Biochemist: The target is a thioredoxin family protein from an unclassified Anabaena.

Target sequence: MQAHQAKYPQIVNAEELQELISRSDLLLLVVFFSPVCGPSHLIESVLADVSVKMQSKVKIVKIDSEAYSNLASHYQVHPLPTLLVFQDGKLIGKIEEEESKKLMSSANLIQRLQPFMKNHSVAD

Starting antibody Fv, numbered sequentially along its heavy (HC) and light (LC) chains: VH: EVQLVESGGGLVQPGGSLRLSCAASGFTISYYQMSWVRQAPGKGLEWVSLITVFGLTGYADSVKGRFIISRDNSKNTLYLQMNSLRAEDTAVYYCARILRLLRFDVWGQGTTVTVSS VL: DIQLTQSPSFLSASVGDRVTITCRASQGVGSFLAWYQQKPGKAPKLLIYGATTLHSGVPSRFSGSGSGTEFKLTISSLQPEDFATYYCQQSKSWSSFTFGQGTRLEIK

Co-folded model of the target and the binder:
Amino acid sequence: MQAHQAKYPQIVNAEELQELISRSDLLLLVVFFSPVCGPSHLIESVLADVSVKMQSKVKIVKIDSEAYSNLASHYQVHPLPTLLVFQDGKLIGKIEEEESKKLMSSANLIQRLQPFMKNHSVAD
Amino acid sequence: EVQLVESGGGLVQPGGSLRLSCAASGFTISYYQMSWVRQAPGKGLEWVSLITVFGLTGYADSVKGRFIISRDNSKNTLYLQMNSLRAEDTAVYYCARILRLLRFDVWGQGTTVTVSS
Amino acid sequence: DIQLTQSPSFLSASVGDRVTITCRASQGVGSFLAWYQQKPGKAPKLLIYGATTLHSGVPSRFSGSGSGTEFKLTISSLQPEDFATYYCQQSKSWSSFTFGQGTRLEIK
């Protein structure tokens, strides 16, 4: 089997993030991470895998919580990583690693995303 | 029911200040981008300011440096602090909610600001 | 700064007429254009966004078309309640919005 090139989620600045929130017609996952937090490499491979598997439904980006500590504090994104979920230009949910086993696999993350994909109208 | 209700308008002299409020009900304002739009008497719509979900702000050039948009999430309320007011700031001020593609999907009924000596 | 010019500025038409209002942008705005209706003494109401998408609850006689620099709002069969001023709005950037100058539609 030929190895697939991983497509790691892009790290964005606040301006790039706002453009995505304003424009994306996909479910947008915004992952707060810390480059000084050792375990973040494990979530990266999960995010890359989910990004490929769900590329027609989900867009995943990362934002450095150390560089944007005011944003992180505003949305109480402690613990790290924390994922904010956007759709139609609005924040619709948050996924936190308090249930750490569920965030360690692509299947767990995909399962936790299912409620955000139900009952949403594109028109509204 | 989703609603926006503006308040705090009134008569003020040039150079004065006013703070407008916009109380939201039926939704949580911190989950949305929010905006102020104004309309001078007999004139068209003019965008004034916005605040994003992450608290970034934007301003029209005509008000930059004089107006400050903010919100109080505990009160579910959007604010516009207007300083150094001028006659050309006379308008009805609307509060509006922004959705994807930067459309204003919910508007309040407006509050009137009159700047006159 | 992207200027939007609407034509005509004033329009008088009869109930049942087909009406078209044009919005021209000074630069391309892709599909990031919305249309609003405003009746006297009332707040604006969203009609169309993304150039062509009808907002929930808007009657199907309203339609939008165009892309880039030229956009049209069409009312296929004018009704008495369509007396209003109509505005286009561009949103190419999240931090810079402009409205057209408006088109006042009067019913004969």

Structural biologist: All structures and binding effects here are computed predictions, not measurements.

Biochemist: The first mutant pairs HC R100Y with LC Y49V. What do the original residues touch?

Structural biologist: HC R100, in CDR3, lies against target R23, S24 and D25 and holds D88 through a salt bridge and a backbone hydrogen bond. Framework LC Y49 has no consistent contact. Predicted binding is much weaker, with no reliable pose. Losing the charge opposite D88 is a plausible cause, though either substitution could contribute.

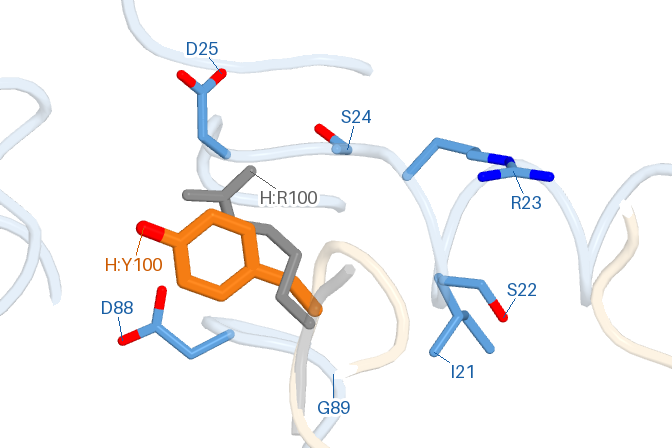
HC R100Y near target R23, S24, D25 and D88, with the old side chain gray, the new orange and the target blue. Only one of the repeated predictions is pictured each time, with dashes for its possible hydrogen bonds; the text goes by what most predictions agree on, which may be fewer bonds.

Biochemist: What about HC L99I, next door?

Structural biologist: HC L99 only grazes target D88, yet this is predicted to diminish binding sharply, leaving the placement uncertain. Contacts don't explain it; perhaps branching near the backbone distorts the loop.

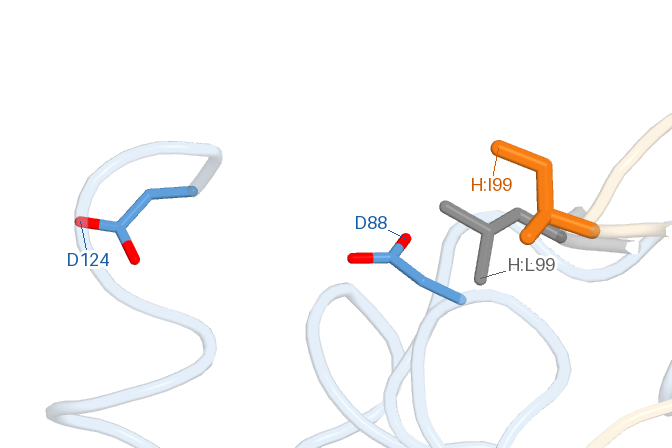
HC L99I with target D88 and D124.

Biochemist: And HC L99G with LC F32V?

Structural biologist: Besides that marginal leucine, this replaces a CDR1 ring resting on target R23. Predicted binding is far weaker, and no convincing complex emerges. Valine may cover the arginine poorly, or glycine may loosen the loop.

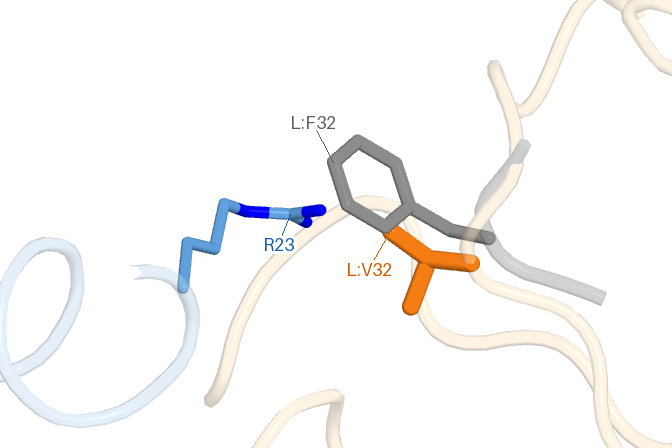
LC F32V with target R23.

Biochemist: How does HC Y31D with HC D105G fare?

Structural biologist: HC Y31, in CDR1, leans on target strand residue L91, and their backbones hydrogen-bond. HC D105 makes no lasting contact. The pair is predicted to diminish binding greatly, without a dependable pose. Aspartate probably suits a leucine neighbor badly, but its effect isn't isolated.

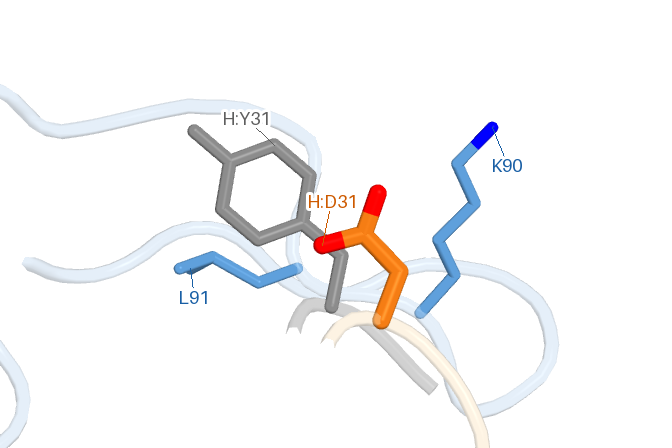
HC Y31D with target K90 and L91.

Biochemist: What happens with HC F54I?

Structural biologist: This CDR2 phenylalanine sits among target L17, I21, F32, L71, Y75 and F86. Predicted binding is stronger, making this the running best. Isoleucine touches target A14, L17, Q18 and L71, while HC L56 gains Q18 and HC V53 stops packing against Y75. A smaller hydrophobic group may let the loop settle closer to the helix bearing Q18.

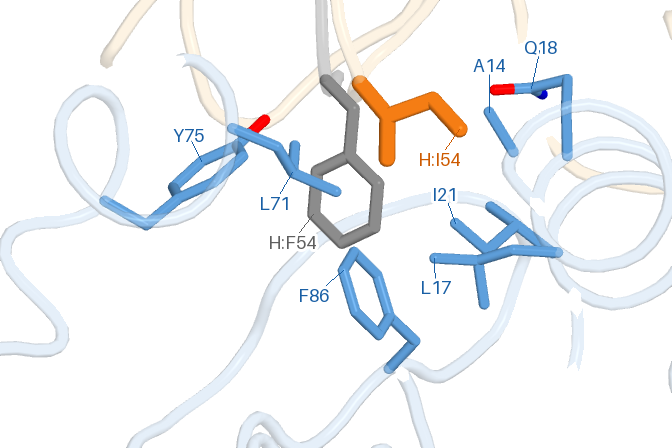
HC F54I among target A14, L17, Q18, I21, L71, Y75 and F86.

Biochemist: On that background, HC T28R with HC T52S?

Structural biologist: HC T28 has no regular partner; HC T52 packs against and hydrogen-bonds to target Q18. Predicted binding is weaker. Serine keeps both interactions and arginine finds none, but HC L56 loses Q18. That hints at a shifted loop without settling the cause.

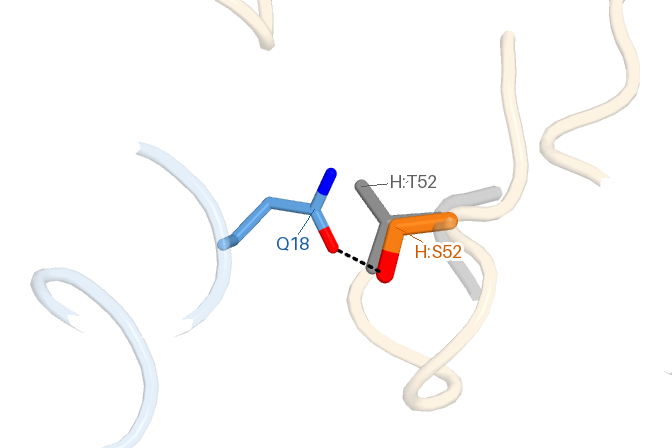
HC T52S with target Q18.

Biochemist: What about HC L99G with HC L102N?

Structural biologist: HC L99 brushes target D88 and K90, and HC L102 rests on S22. Predicted binding is about unchanged, so neither is kept. Glycine loses touch, while asparagine hydrogen-bonds to target S22. Other hydrogen bonds reshuffle: HC Y32 gains one to target K90, for instance, and HC R100 loses its backbone bond to D88. Gains and losses may cancel.

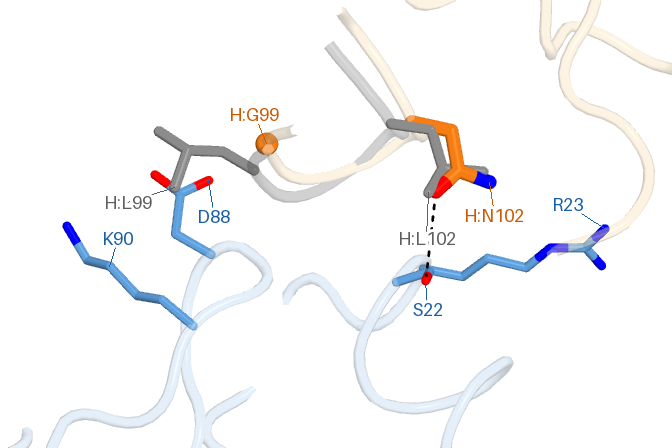
HC L102N and HC L99G with target S22, R23, D88 and K90.

Biochemist: And HC L56V?

Structural biologist: This CDR2 leucine spans target A14, E15 and Q18 on one helix face. Shortening it is predicted to diminish binding severely. Valine makes no sustained contact, and LC W94 loses its hydrogen bond to target E15. Reach apparently matters here.

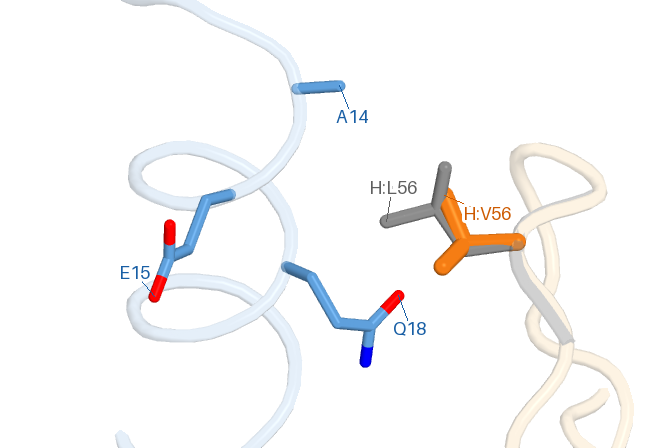
HC L56V with target A14, E15 and Q18.

Biochemist: Does LC S93G change anything?

Structural biologist: This CDR3 serine only skims target R23. Predicted binding holds level, and the running best stays. Glycine just brushes target E19 and R23, suggesting the hydroxyl contributes little.

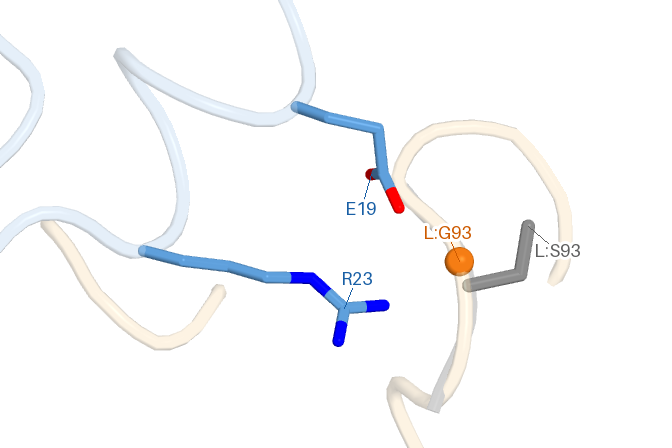
LC S93G with target E19 and R23.

Biochemist: How about HC S30G with LC S91I?

Structural biologist: HC S30 now lightly touches target Y75, and LC S91 hydrogen-bonds to R23 through its backbone. Together they are predicted to diminish binding. Isoleucine keeps that bond, but glycine loses contact. HC Y32 gains a hydrogen bond to target K90, while LC W94 loses one to E15. Added flexibility or bulk could be responsible.

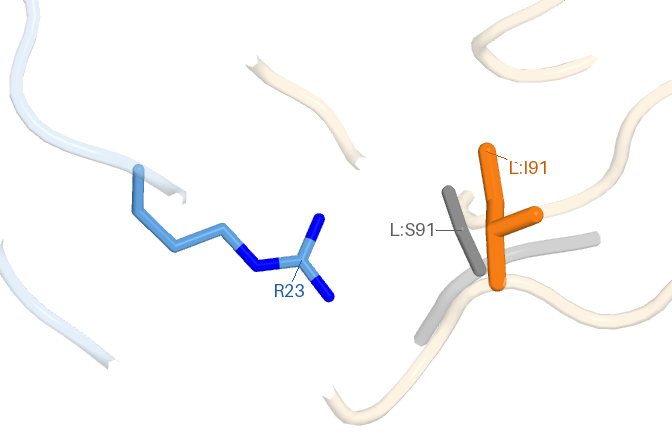
LC S91I with target R23.

Biochemist: And HC Y31D with HC I54Q?

Structural biologist: The tyrosine lies on target L91, the isoleucine against A14, L17, Q18 and L71. Predicted binding is far weaker, with no trustworthy arrangement. Both put polar groups against largely hydrophobic surfaces, so either could be costly.

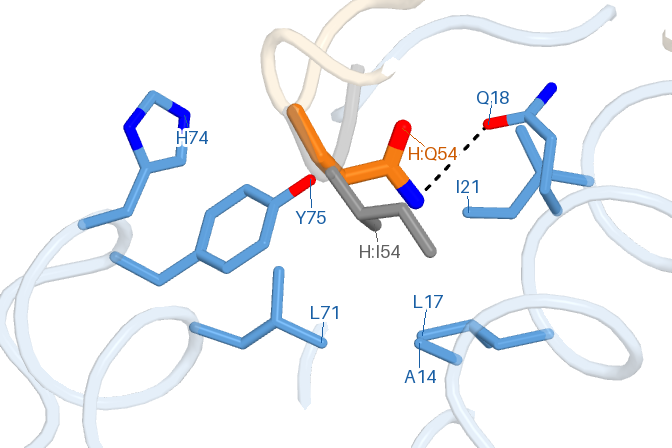
HC I54Q among target A14, L17, Q18, I21, L71, H74 and Y75.

Biochemist: What does HC L102N do alone?

Structural biologist: Replacing the leucine on target S22 is predicted to boost binding, giving a new running best. Contacts don't show why: asparagine only grazes S22, and the hydrogen bonds from LC S91 to target R23 and LC W94 to E15 disappear. A small polar residue may suit this polar edge. The comparison also suggests HC L99G offset the benefit earlier.

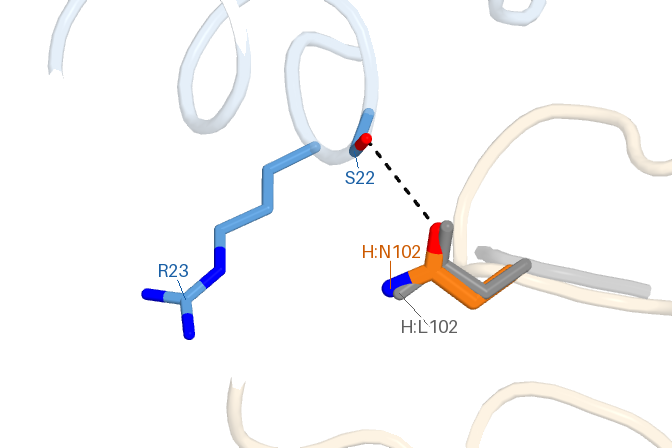
HC L102N with target S22 and R23.

Biochemist: Then HC T52A with LC F97S?

Structural biologist: HC T52 still packs and hydrogen-bonds with target Q18; LC F97, in CDR3, has no stable target contact. Predicted binding is stronger, and both join the running best. Alanine keeps only the packing, and HC L56 loses Q18. However, HC Q33 gains a hydrogen bond to target S22, and those from LC S91 and LC W94 return. Smaller side chains may let the loops resettle, though neither earns credit alone.

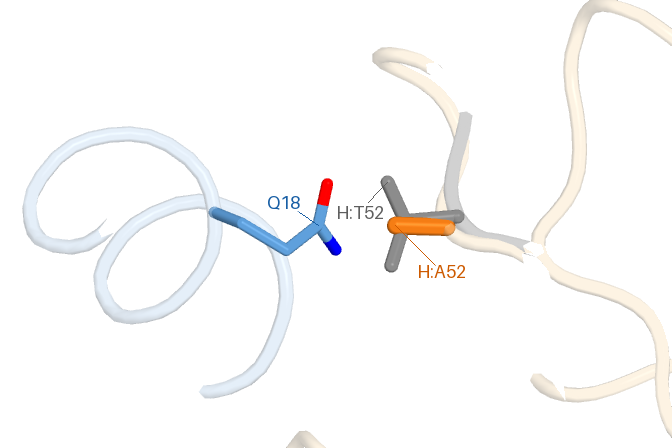
HC T52A with target Q18.

Biochemist: What about LC F32D with LC S91T?

Structural biologist: Both originals meet target R23, through ring packing and a backbone hydrogen bond respectively. Predicted binding is essentially the same, so neither carries forward. Aspartate forms a salt bridge with R23, threonine scarcely touches it, and LC W94 loses its bond to target E15. Charge pairing may merely replace what is lost.

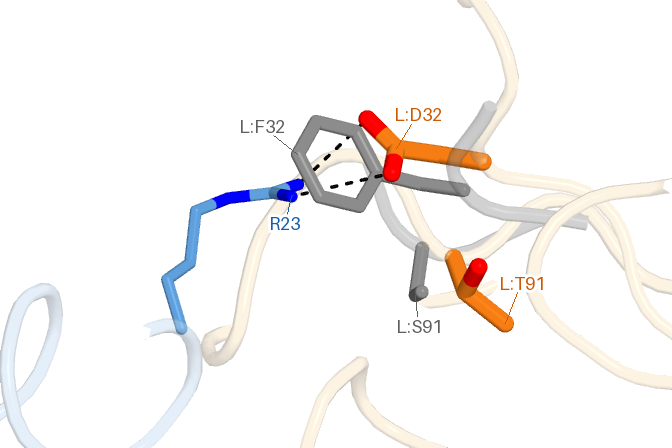
LC F32D and LC S91T with target R23.

Biochemist: And HC N102K with LC K92R?

Structural biologist: HC N102 brushes target S22 and R23, while the LC K92 backbone hydrogen-bonds to R23. This mutant is predicted to diminish binding greatly. Arginine retains the bond, and lysine only skims S22. Extra positive charge near target R23 may be unfavorable, though the contacts hardly change.

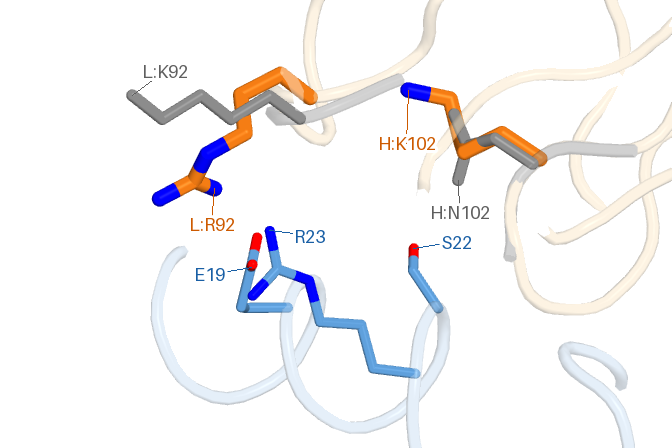
LC K92R and HC N102K with target E19, S22 and R23.

Biochemist: Which design comes out best overall?

Structural biologist: The one carrying HC T52A, HC F54I, HC L102N and LC F97S. Its modelled interface is confident, and predicted binding is much stronger than at the start.

Final sequence: VH: EVQLVESGGGLVQPGGSLRLSCAASGFTISYYQMSWVRQAPGKGLEWVSLIAVIGLTGYADSVKGRFIISRDNSKNTLYLQMNSLRAEDTAVYYCARILRLNRFDVWGQGTTVTVSS VL: DIQLTQSPSFLSASVGDRVTITCRASQGVGSFLAWYQQKPGKAPKLLIYGATTLHSGVPSRFSGSGSGTEFKLTISSLQPEDFATYYCQQSKSWSSSTFGQGTRLEIK

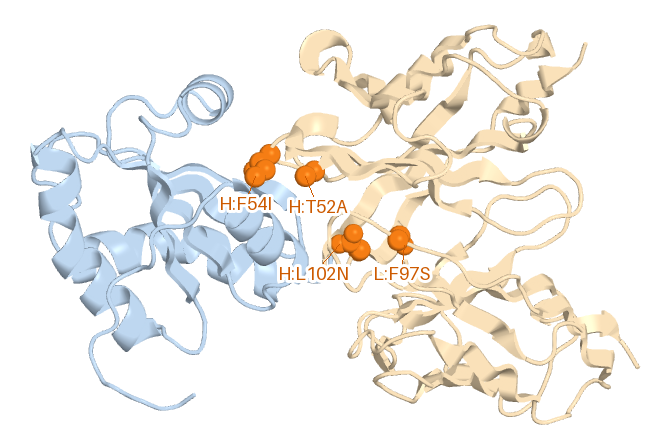
The final complex, with the target pale blue, the binder pale orange and changed side chains as orange spheres.

Biochemist: So what does this target want from a binder?

Structural biologist: The predictions favor isoleucine over phenylalanine at HC 54, against target L17 and L71, and leucine's reach at HC 56, against A14 and E15. They favor small residues at the polar margins: asparagine at HC 102, and alanine at HC 52 together with serine at LC 97.

The best model also keeps HC R100 and HC R103 paired with target D88, HC Y31 on L91, HC Q33 bonded to Q18 and S22, and LC W94 along E15, Q18 and E19. Target R23 takes backbone hydrogen bonds from the light chain, plus a ring at LC 32 or, alongside LC S91T, an aspartate.

The predictions argue against HC L99I and HC L56V. More tentatively, since the evidence comes from paired substitutions, they disfavor losing the charge at HC 100, putting polar residues at HC 31 or HC 54, and adding positive charge beside target R23.